User: The target is a bacterial RNA-binding protein: MSKRENDSISIEDLMQLFIKENNLTKGMQKIKIEETWSKMMGPGVATHTSAVKLQNKTLLIHLTSSVLREELSYGKEKIIKMMNEEIGEEIITKLMLV

The starting antibody Fv, numbered sequentially along each chain: VH: QVQLVESGPGLVQPSQSLSITCTVSGFTRTNYQAHWVRQSPGKGLEWLGVIYAWDGTDYNAAFISRLSITKDNSKSQVFFKMNSLQPNDTAVYYCDRYDVRNEDSDYWGQGTLVTVSA VL: DVLMTQSPLSLPVSLGDQASISCRSSQTLLDNNGITKLEWYLQKPGQSPKLLIYKVSNRGYGVPDRFSGSGSGTDFTLKISRVEAEDLGVYYCFQTVTAQHTFGGGTKLEIK

Modelled complex:
């Protein structure tokens, strides 16, 4: 093989690959968190969940039922523990029910 | 190896309460769902309720006024209580454990026959 | 509640036949995450039920590949490509898309 291909990748291309991989990783994490929430909490809670977001280790859950929001507020620490266990890493330290 | 065993009274008098304990062995996780299902003559499988890992419950609407499901993770036990039994509540009662991490597997007890005398 | 209707109620077969069992729901079983929550169970005579299929088409642990599931929305099918004696029993579909989980009425697979 008389030609080398490693010189064909520019610094710009490397930076775009890095950005793409990081965005894909965040997308996969979001999907995993949403699926874990739905499975752990059951369909009664899942159908009233309009948004699931993770930002700075805060899991933000938008609930369309104020009664459900109040009921879940009593078990936030247990929910955090269970979510982290199912995800397989400690990525949540705070739960916000909005 | 996961094993579930239902422990119940066998015979119950009309209008009395039924209590069944489902004891799990060979399973160390506390993040599980436990379902209760019964099967009577003349009917197929009838789902009764579930307790989730976070201790929330969902019940079959026909039973919600007389059914309670609880658990004690320290004893690896799930408890089923149903009030005001009548002869048509005669059935085999099953507990079934579901682990959200292992969706391809379920674990059922062998069931316990509960007979409500006439 | 979601009504789950199975057909036929009884399916007599010869060993080696292909068998096909239908389940229809009164509403879609697609959840908010794009997952269809339809399961199939087999209860052999004198035994507890056992999971065969989850999420419409995924075989449970240790389930032979002669079992296959298909369908979408409200119409679902379980197929057995070559019926063996150990496949005899009652088949149930089951939905978990709503808080009120419901079984179908059952289909008995039996030797004719």
């Amino acid at each position: 093989m008389s030609k080398r291909e490693n010189d064909s990748i520019s610094i710009e291309d490397l930076m775009q690959l890095f950005i793409k991989e990081n965005n894909l990783t965040k997308g996969m994490q979001k999907i995993k968190i949403e699926e874990t929430w739905s499975k752990m909490m059951g369909p009664g809670v899942a159908t009233h969940t309009s948004a699931v977001k993770l930002q700075n280790k805060t899991l933000l859950i938008h609930l369309t039922s104020s009664v459900l929001r109040e009921e879940l507020s009593y078990g936030k620490e247990k929910i955090i523990k269970m979510m982290n266990e199912e995800i397989g890493e400690e990525i949540i330290t705070k739960l916000m029910l909005v | 190896q996961v094993q579930l065993v239902e422990s119940g009274p066998g015979l119950v008098q009309p209008s009395q309460s039924l209590s069944i304990t489902c004891t799990v062995s060979g399973f160390t996780r506390t993040n599980y769902q436990a379902h209760w299902v019964r099967q009577s003559p003349g009917k197929g499988l009838e789902w009764l309720g579930v307790i989730y890992a976070w201790d929330g419950t969902d019940y079959n609407a026909a039973f919600i006024s007389r059914l309670s499901i609880t658990k004690d993770n320290s004893k690896s036990q799930v408890f089923f209580k149903m009030n005001s039994l009548q002869p048509n509540d005669t059935a085999v009662y099953y507990c079934d454990r579901y682990d959200v991490r292992n969706e391809d597997s379920d674990y059922w007890g062998q069931g316990t026959l509960v007979t409500v005398s006439a | 509640d979601v009504l789950m209707t199975q057909s036929p109620l009884s399916l007599p077969v010869s060993l080696g036949d292909q068998a096909s069992i239908s389940c229809r729901s009164s509403q879609t079983l697609l959840d908010n995450n794009g997952i269809t929550k339809l399961e199939w169970y087999l209860q052999k005579p004198g035994q507890s039920p056992k999971l065969l299929i989850y999420k419409v088409s995924n075989r449970g642990y240790g389930v032979p590949d002669r079992f296959s599931g298909s369908g979408s929305g409200t119409d679902f099918t379980l197929k057995i490509s070559r019926v063996e004696a150990e496949d005899l029993g009652v088949y149930y579909c089951f939905q978990t898309v709503t808080a009120q989980h419901t079984f179908g009425g059952g289909t008995k697979l039996e030797i004719k």

Every structure and binding outcome here comes from computation, not from experimental measurement.

What does heavy-chain N31G do?

Reply: Asn31 rests against the target's Met82 and Glu86, hydrogen-bonding to Glu85, Glu86 and the Met82 backbone. The swap is expected to reduce affinity. Glycine only grazes Glu86, and although heavy-chain Thr30 picks up a bond to Glu85, that apparently cannot replace the amide's network.

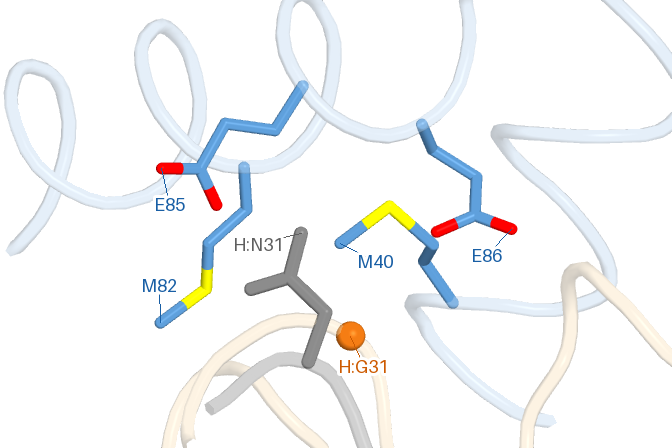
Heavy-chain N31G, with the old side chain gray, the new residue orange, and target Met40, Met82, Glu85 and Glu86 blue. Each close-up shows one of several predicted models, with close polar atoms joined by dashes; only those that persist from model to model count as bonds in the text.

User: What about light-chain T96L?

Reply: Thr96 just brushes the target's Pro43. Predicted affinity stays about level, so threonine remains. Leucine makes the same faint contact, probably too remote for its extra hydrophobic surface to matter.

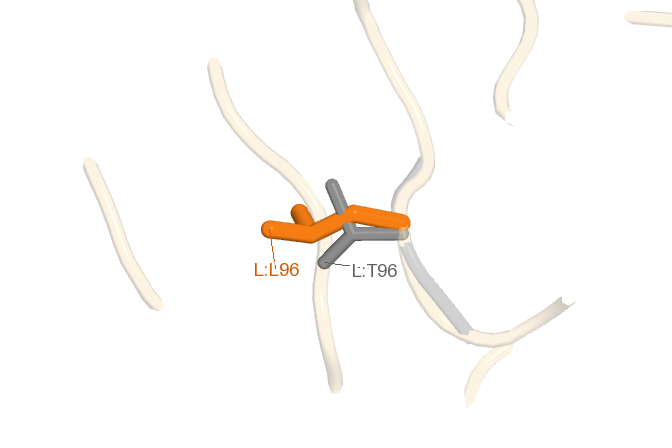
Light-chain T96L, with no target residue near enough to draw.

User: And heavy-chain V100I?

Reply: Val100, in CDR-H3, lies against the target's Lys39 and Glu86. The isoleucine variant is a better predicted binder and becomes the template. It keeps those contacts and also reaches Met40, so its extra carbon likely fills space beside that nonpolar side chain.

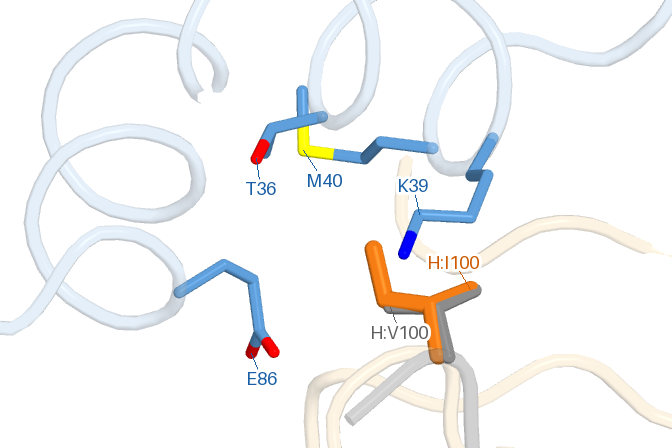
Heavy-chain V100I amid target Thr36, Lys39, Met40 and Glu86.

User: How does heavy-chain A53P fare?

Reply: Ala53, in CDR-H2, touches the target's Met82. Predicted affinity rises, and proline is carried forward. Its ring meets both Met40 and Met82, while heavy-chain Trp54 gains contact with target Glu71 and gives up a hydrogen bond to the Met40 backbone. Proline may supply a compact nonpolar surface while steadying the loop.

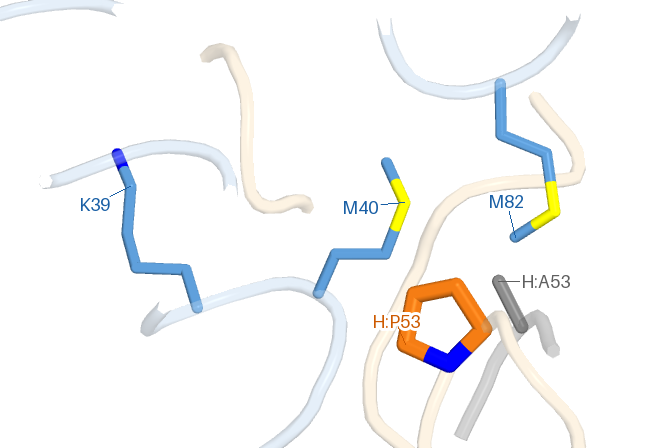
Heavy-chain A53P beside target Lys39, Met40 and Met82.

User: What happens with heavy-chain E103Y?

Reply: Glu103 forms a salt bridge with the target's Lys39 but also sits near the like-charged Glu35. The calculation disfavors the swap. Tyrosine leans on both residues, and light-chain Lys37 gains a hydrogen bond to target Ser38. Losing the salt bridge seems to cost more than these contacts and the relief from repulsion return.

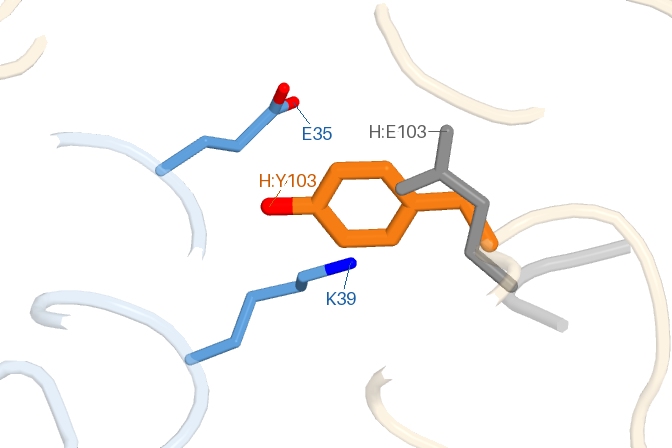
Heavy-chain E103Y with target Glu35 and Lys39.

User: And heavy-chain E103D, at the same position?

Reply: The template still has glutamate, paired with target Lys39 and close to Glu35. Aspartate is expected to enhance affinity, and it joins the template. Both the salt bridge and the nearby like charge persist, so the contacts do not explain the gain. Perhaps the shorter side chain loses less freedom on pairing.

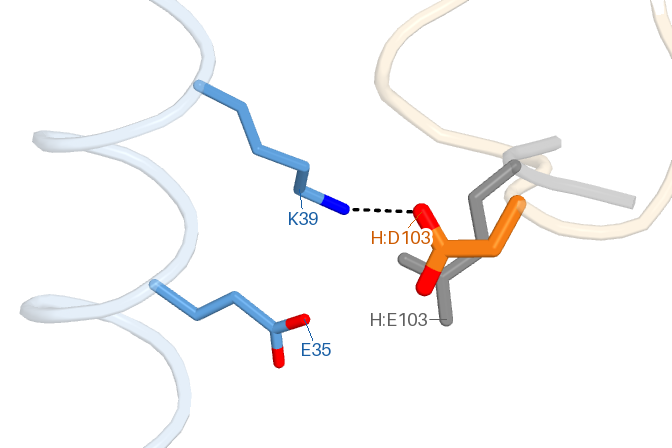
Heavy-chain E103D next to target Glu35 and Lys39.

User: What does heavy-chain Q33Y change?

Reply: Gln33 hydrogen-bonds to the backbone of the target's Lys39. This variant is a poorer predicted binder. Tyrosine hardly reaches Lys39, and heavy-chain Tyr98 and Ile100 lose their contact with it too, though light-chain Asn33 gains a bond to target Ser38. The bulky ring probably unsettles the fit around the lysine.

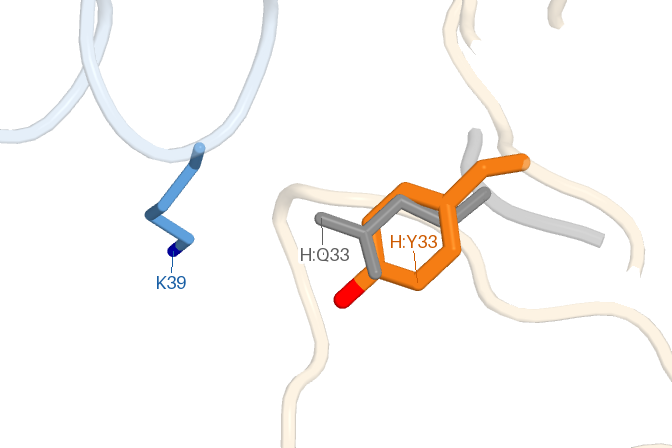
Heavy-chain Q33Y near target Lys39.

User: What about heavy-chain Y52D?

Reply: Tyr52 covers the target's Met41, Gly42 and Pro43. Predicted affinity falls sharply. The variant cannot be placed reliably on the target, so its contacts are unknown. Plausibly, this uncharged stretch suits a broad ring and offers nothing to offset burying a carboxylate.

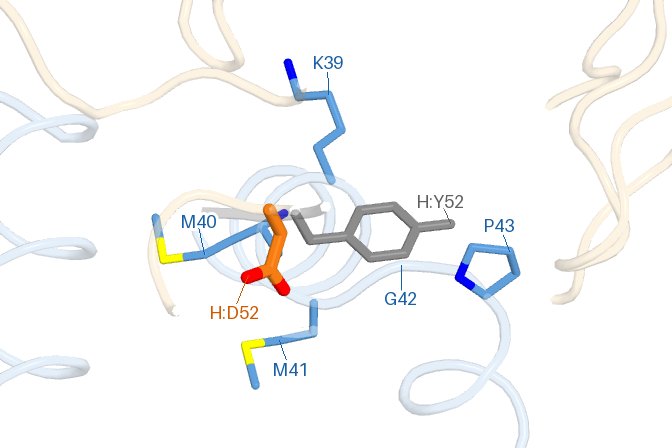
Heavy-chain Y52D laid onto the earlier design's pose, with target Lys39, Met40, Met41, Gly42 and Pro43.

User: How does light-chain N33I compare?

Reply: Asn33, in CDR-L1, touches the target's Glu34 and hydrogen-bonds to its backbone. The calculation shows no clear preference, and the template is unchanged. Isoleucine drops the bond but lies against Glu34 and Glu35, while light-chain Lys37 bonds to target Ser38. The gains and loss may roughly cancel.

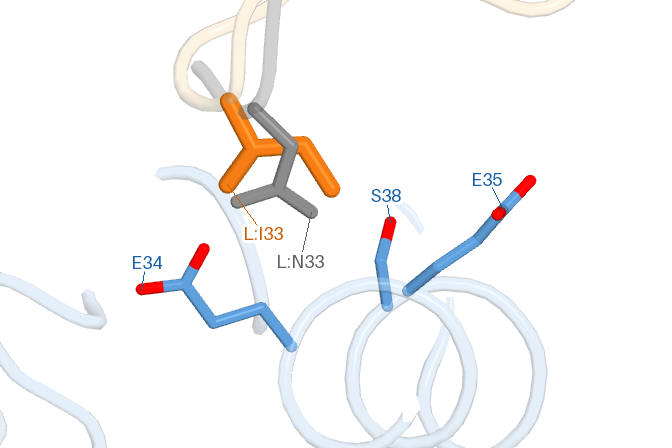
Light-chain N33I with target Glu34, Glu35 and Ser38.

User: And light-chain D31N?

Reply: Asp31 skims the target's Ser38. Affinity is expected to stay much the same, so aspartate stays. Asparagine is equally distant, suggesting that this charge matters little to the interface.

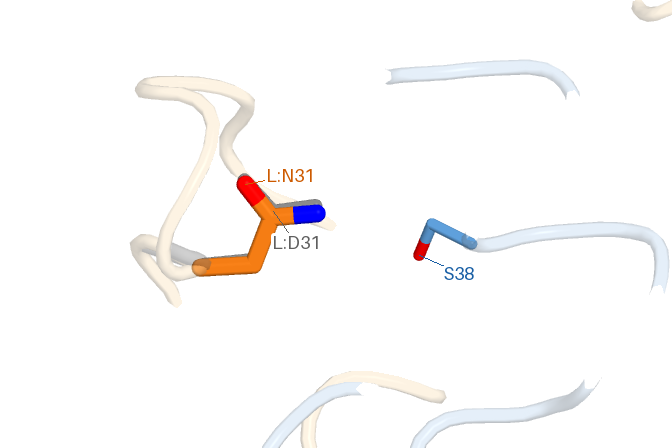
Light-chain D31N near target Ser38.

User: What comes of heavy-chain P53I?

Reply: In the current template, Pro53 sits against the target's Met40. Isoleucine is strongly disfavored by the calculation. It touches both Met40 and Met82, but heavy-chain Asn31 and Gln33 lose their hydrogen bonds to the target backbone, and heavy-chain Tyr98 leaves target Lys39. A branched side chain may be too bulky here, displacing its neighbors.

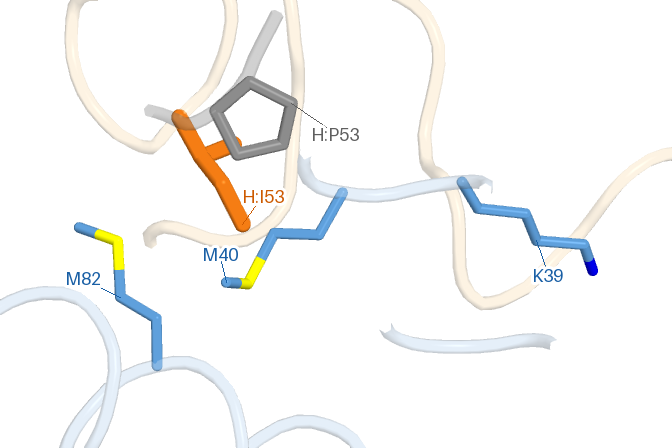
Heavy-chain P53I among target Lys39, Met40 and Met82.

User: What about heavy-chain D103K?

Reply: Asp103 holds the salt bridge to target Lys39, with Glu35 nearby. The variant is a far poorer predicted binder. Lysine could in principle pair with Glu35, yet it finds no lasting target contact. Heavy-chain Trp54 and Tyr98 also lose touch with target Glu71 and Lys39, respectively. Attraction to Lys39 has likely turned into repulsion.

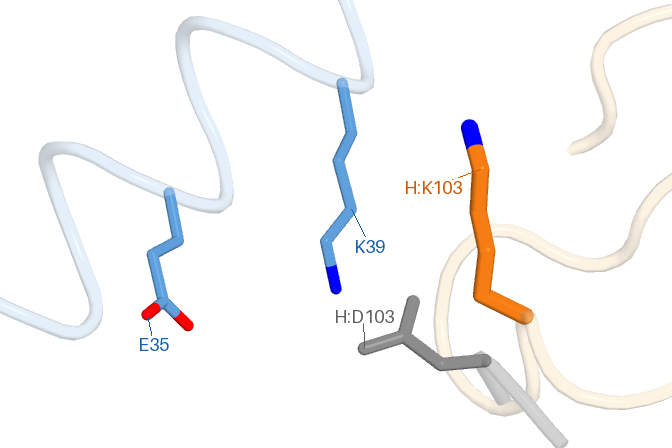
Heavy-chain D103K with target Glu35 and Lys39.

User: How does heavy-chain R101F do?

Reply: Arg101 lies along the target's Glu86, forms a salt bridge with it and hydrogen-bonds to the Glu85 backbone. The swap is expected to reduce affinity greatly. Phenylalanine still touches Glu86 and bonds to it through the main chain, but the salt bridge and the Glu85 bond disappear. This acidic patch appears to need a positive partner.

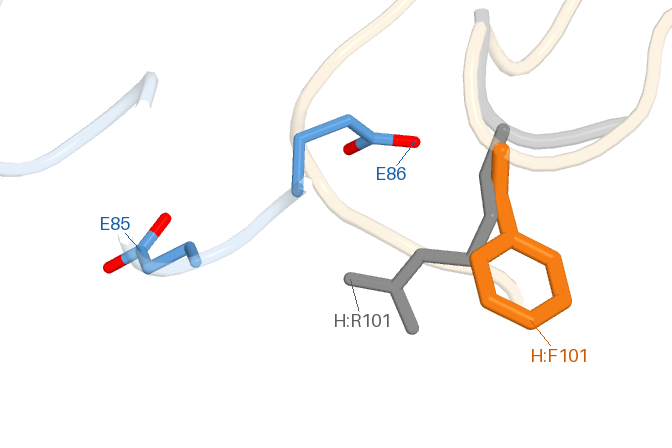
Heavy-chain R101F beside target Glu85 and Glu86.

User: And heavy-chain P53D?

Reply: Pro53 again starts in contact with target Met40. With aspartate, predicted affinity falls steeply. The Met40 contact survives, but heavy-chain Tyr98 comes away from target Lys39, and heavy-chain Arg101 loses its bond to the target's Glu85 backbone. A charge probably sits badly beside methionine, and, as with isoleucine, the loop loses proline's constraint.

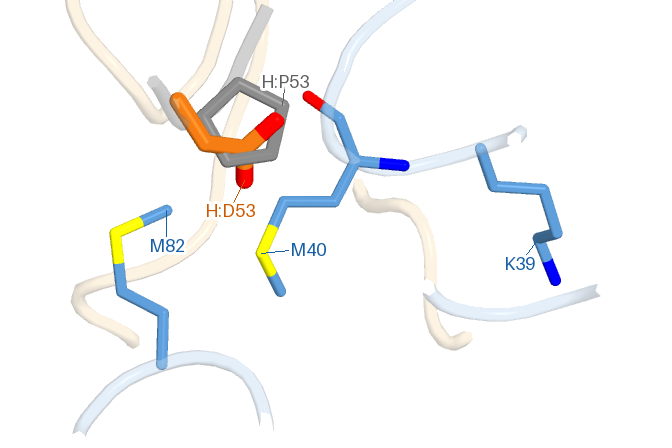
Heavy-chain P53D with target Lys39, Met40 and Met82.

User: What does light-chain N33L do?

Reply: Asn33 has its contact and backbone hydrogen bond with target Glu34. Predicted affinity hardly moves, and asparagine is retained. Leucine keeps the contact without the bond. Together with the isoleucine variant, this suggests that the bond contributes little.

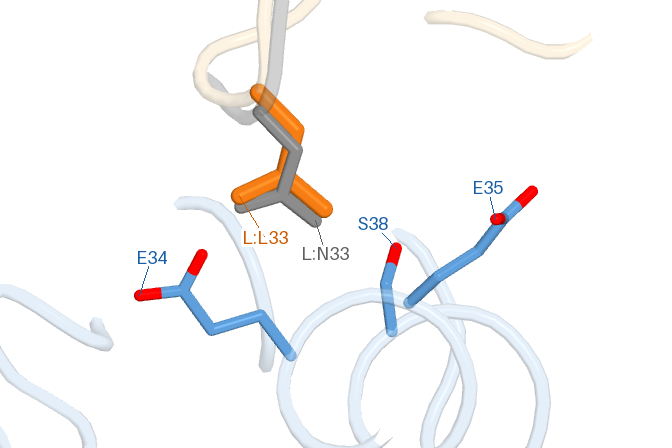
Light-chain N33L near target Glu34, Glu35 and Ser38.

User: What about heavy-chain Y98F?

Reply: Tyr98 rests on the target's Lys39. The two are comparable predicted binders, so the template keeps tyrosine. Phenylalanine meets Lys39 as well, implying that the ring makes the contact and the hydroxyl is dispensable.

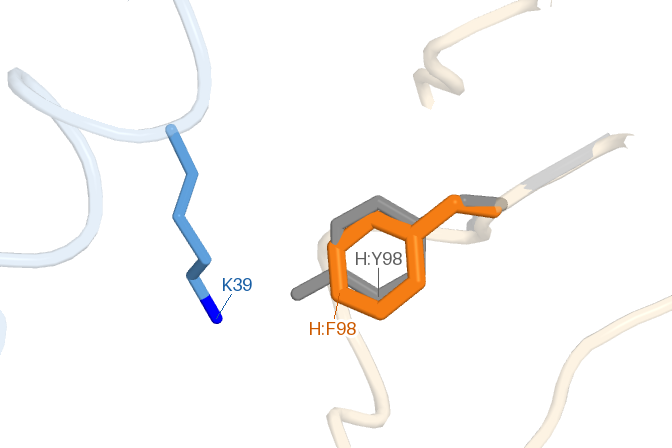
Heavy-chain Y98F against target Lys39.

User: And heavy-chain D103V?

Reply: Asp103 pairs with target Lys39 while lying close to Glu35. The calculation heavily disfavors valine. It touches Lys39 and removes the like charge near Glu35, but cannot form a salt bridge. As with tyrosine and lysine, giving up the negative charge is the likely cost.

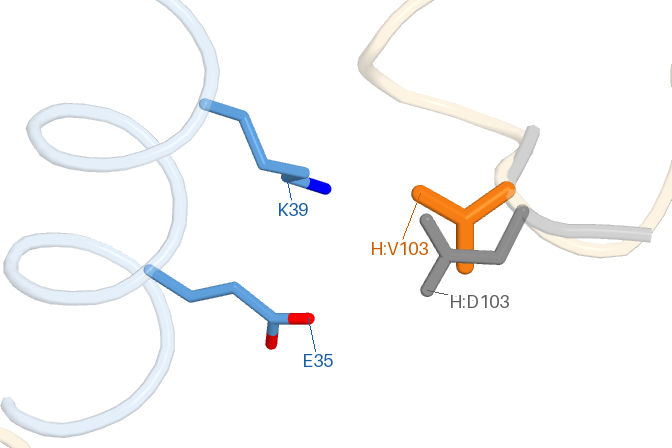
Heavy-chain D103V beside target Glu35 and Lys39.

User: Which design comes out best overall?

Reply: The template carrying heavy-chain A53P, V100I and E103D, with the light chain unchanged. It is a far better predicted binder than the start, and its interface is modelled with confidence.

Its sequence is: VH: QVQLVESGPGLVQPSQSLSITCTVSGFTRTNYQAHWVRQSPGKGLEWLGVIYPWDGTDYNAAFISRLSITKDNSKSQVFFKMNSLQPNDTAVYYCDRYDIRNDDSDYWGQGTLVTVSA VL: DVLMTQSPLSLPVSLGDQASISCRSSQTLLDNNGITKLEWYLQKPGQSPKLLIYKVSNRGYGVPDRFSGSGSGTDFTLKISRVEAEDLGVYYCFQTVTAQHTFGGGTKLEIK

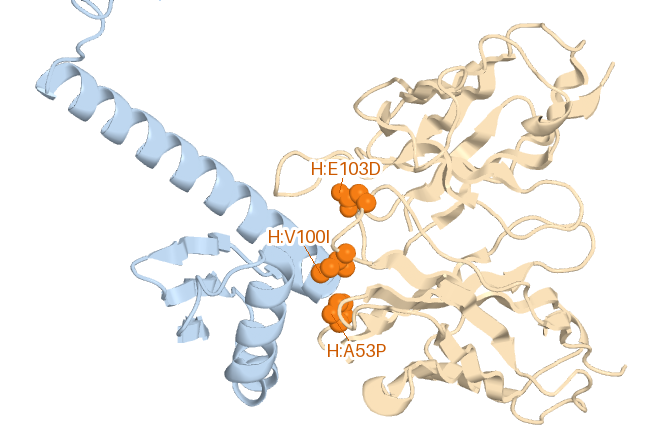
The whole final complex, with the target pale blue, the binder pale orange and the side chains that differ from the start as orange spheres.

User: What does this target want from a binder?

Reply: The predictions favor a heavy chain that gathers around the target's Lys39 to Pro43 stretch and its Met82, Glu85 and Glu86 patch. Two charge pairings stand out: an acid at heavy-chain 103 for target Lys39, with aspartate preferred to glutamate, and heavy-chain Arg101 for target Glu86.

They also favor closely fitted nonpolar groups, with heavy-chain Ile100 and Pro53 against target Met40 and heavy-chain Tyr52 across target Met41 to Pro43. Tyrosine or phenylalanine serves at heavy-chain 98, and the amides of heavy-chain Asn31 and Gln33 are worth keeping for their hydrogen bonds. Heavy-chain Trp54 and Asp55, the latter paired with target Lys78, also sit in the interface, but no variant tests them. Light-chain 31, 33 and 96 tolerate the swaps tried without a clear predicted gain.

On these predictions, avoid neutral or positive residues at heavy-chain 103, phenylalanine at 101, aspartate at 52 or 53, added bulk at 33 or 53, and glycine at 31. Extra nonpolar contact is not expected to pay when it costs a salt bridge or disturbs neighboring hydrogen bonds.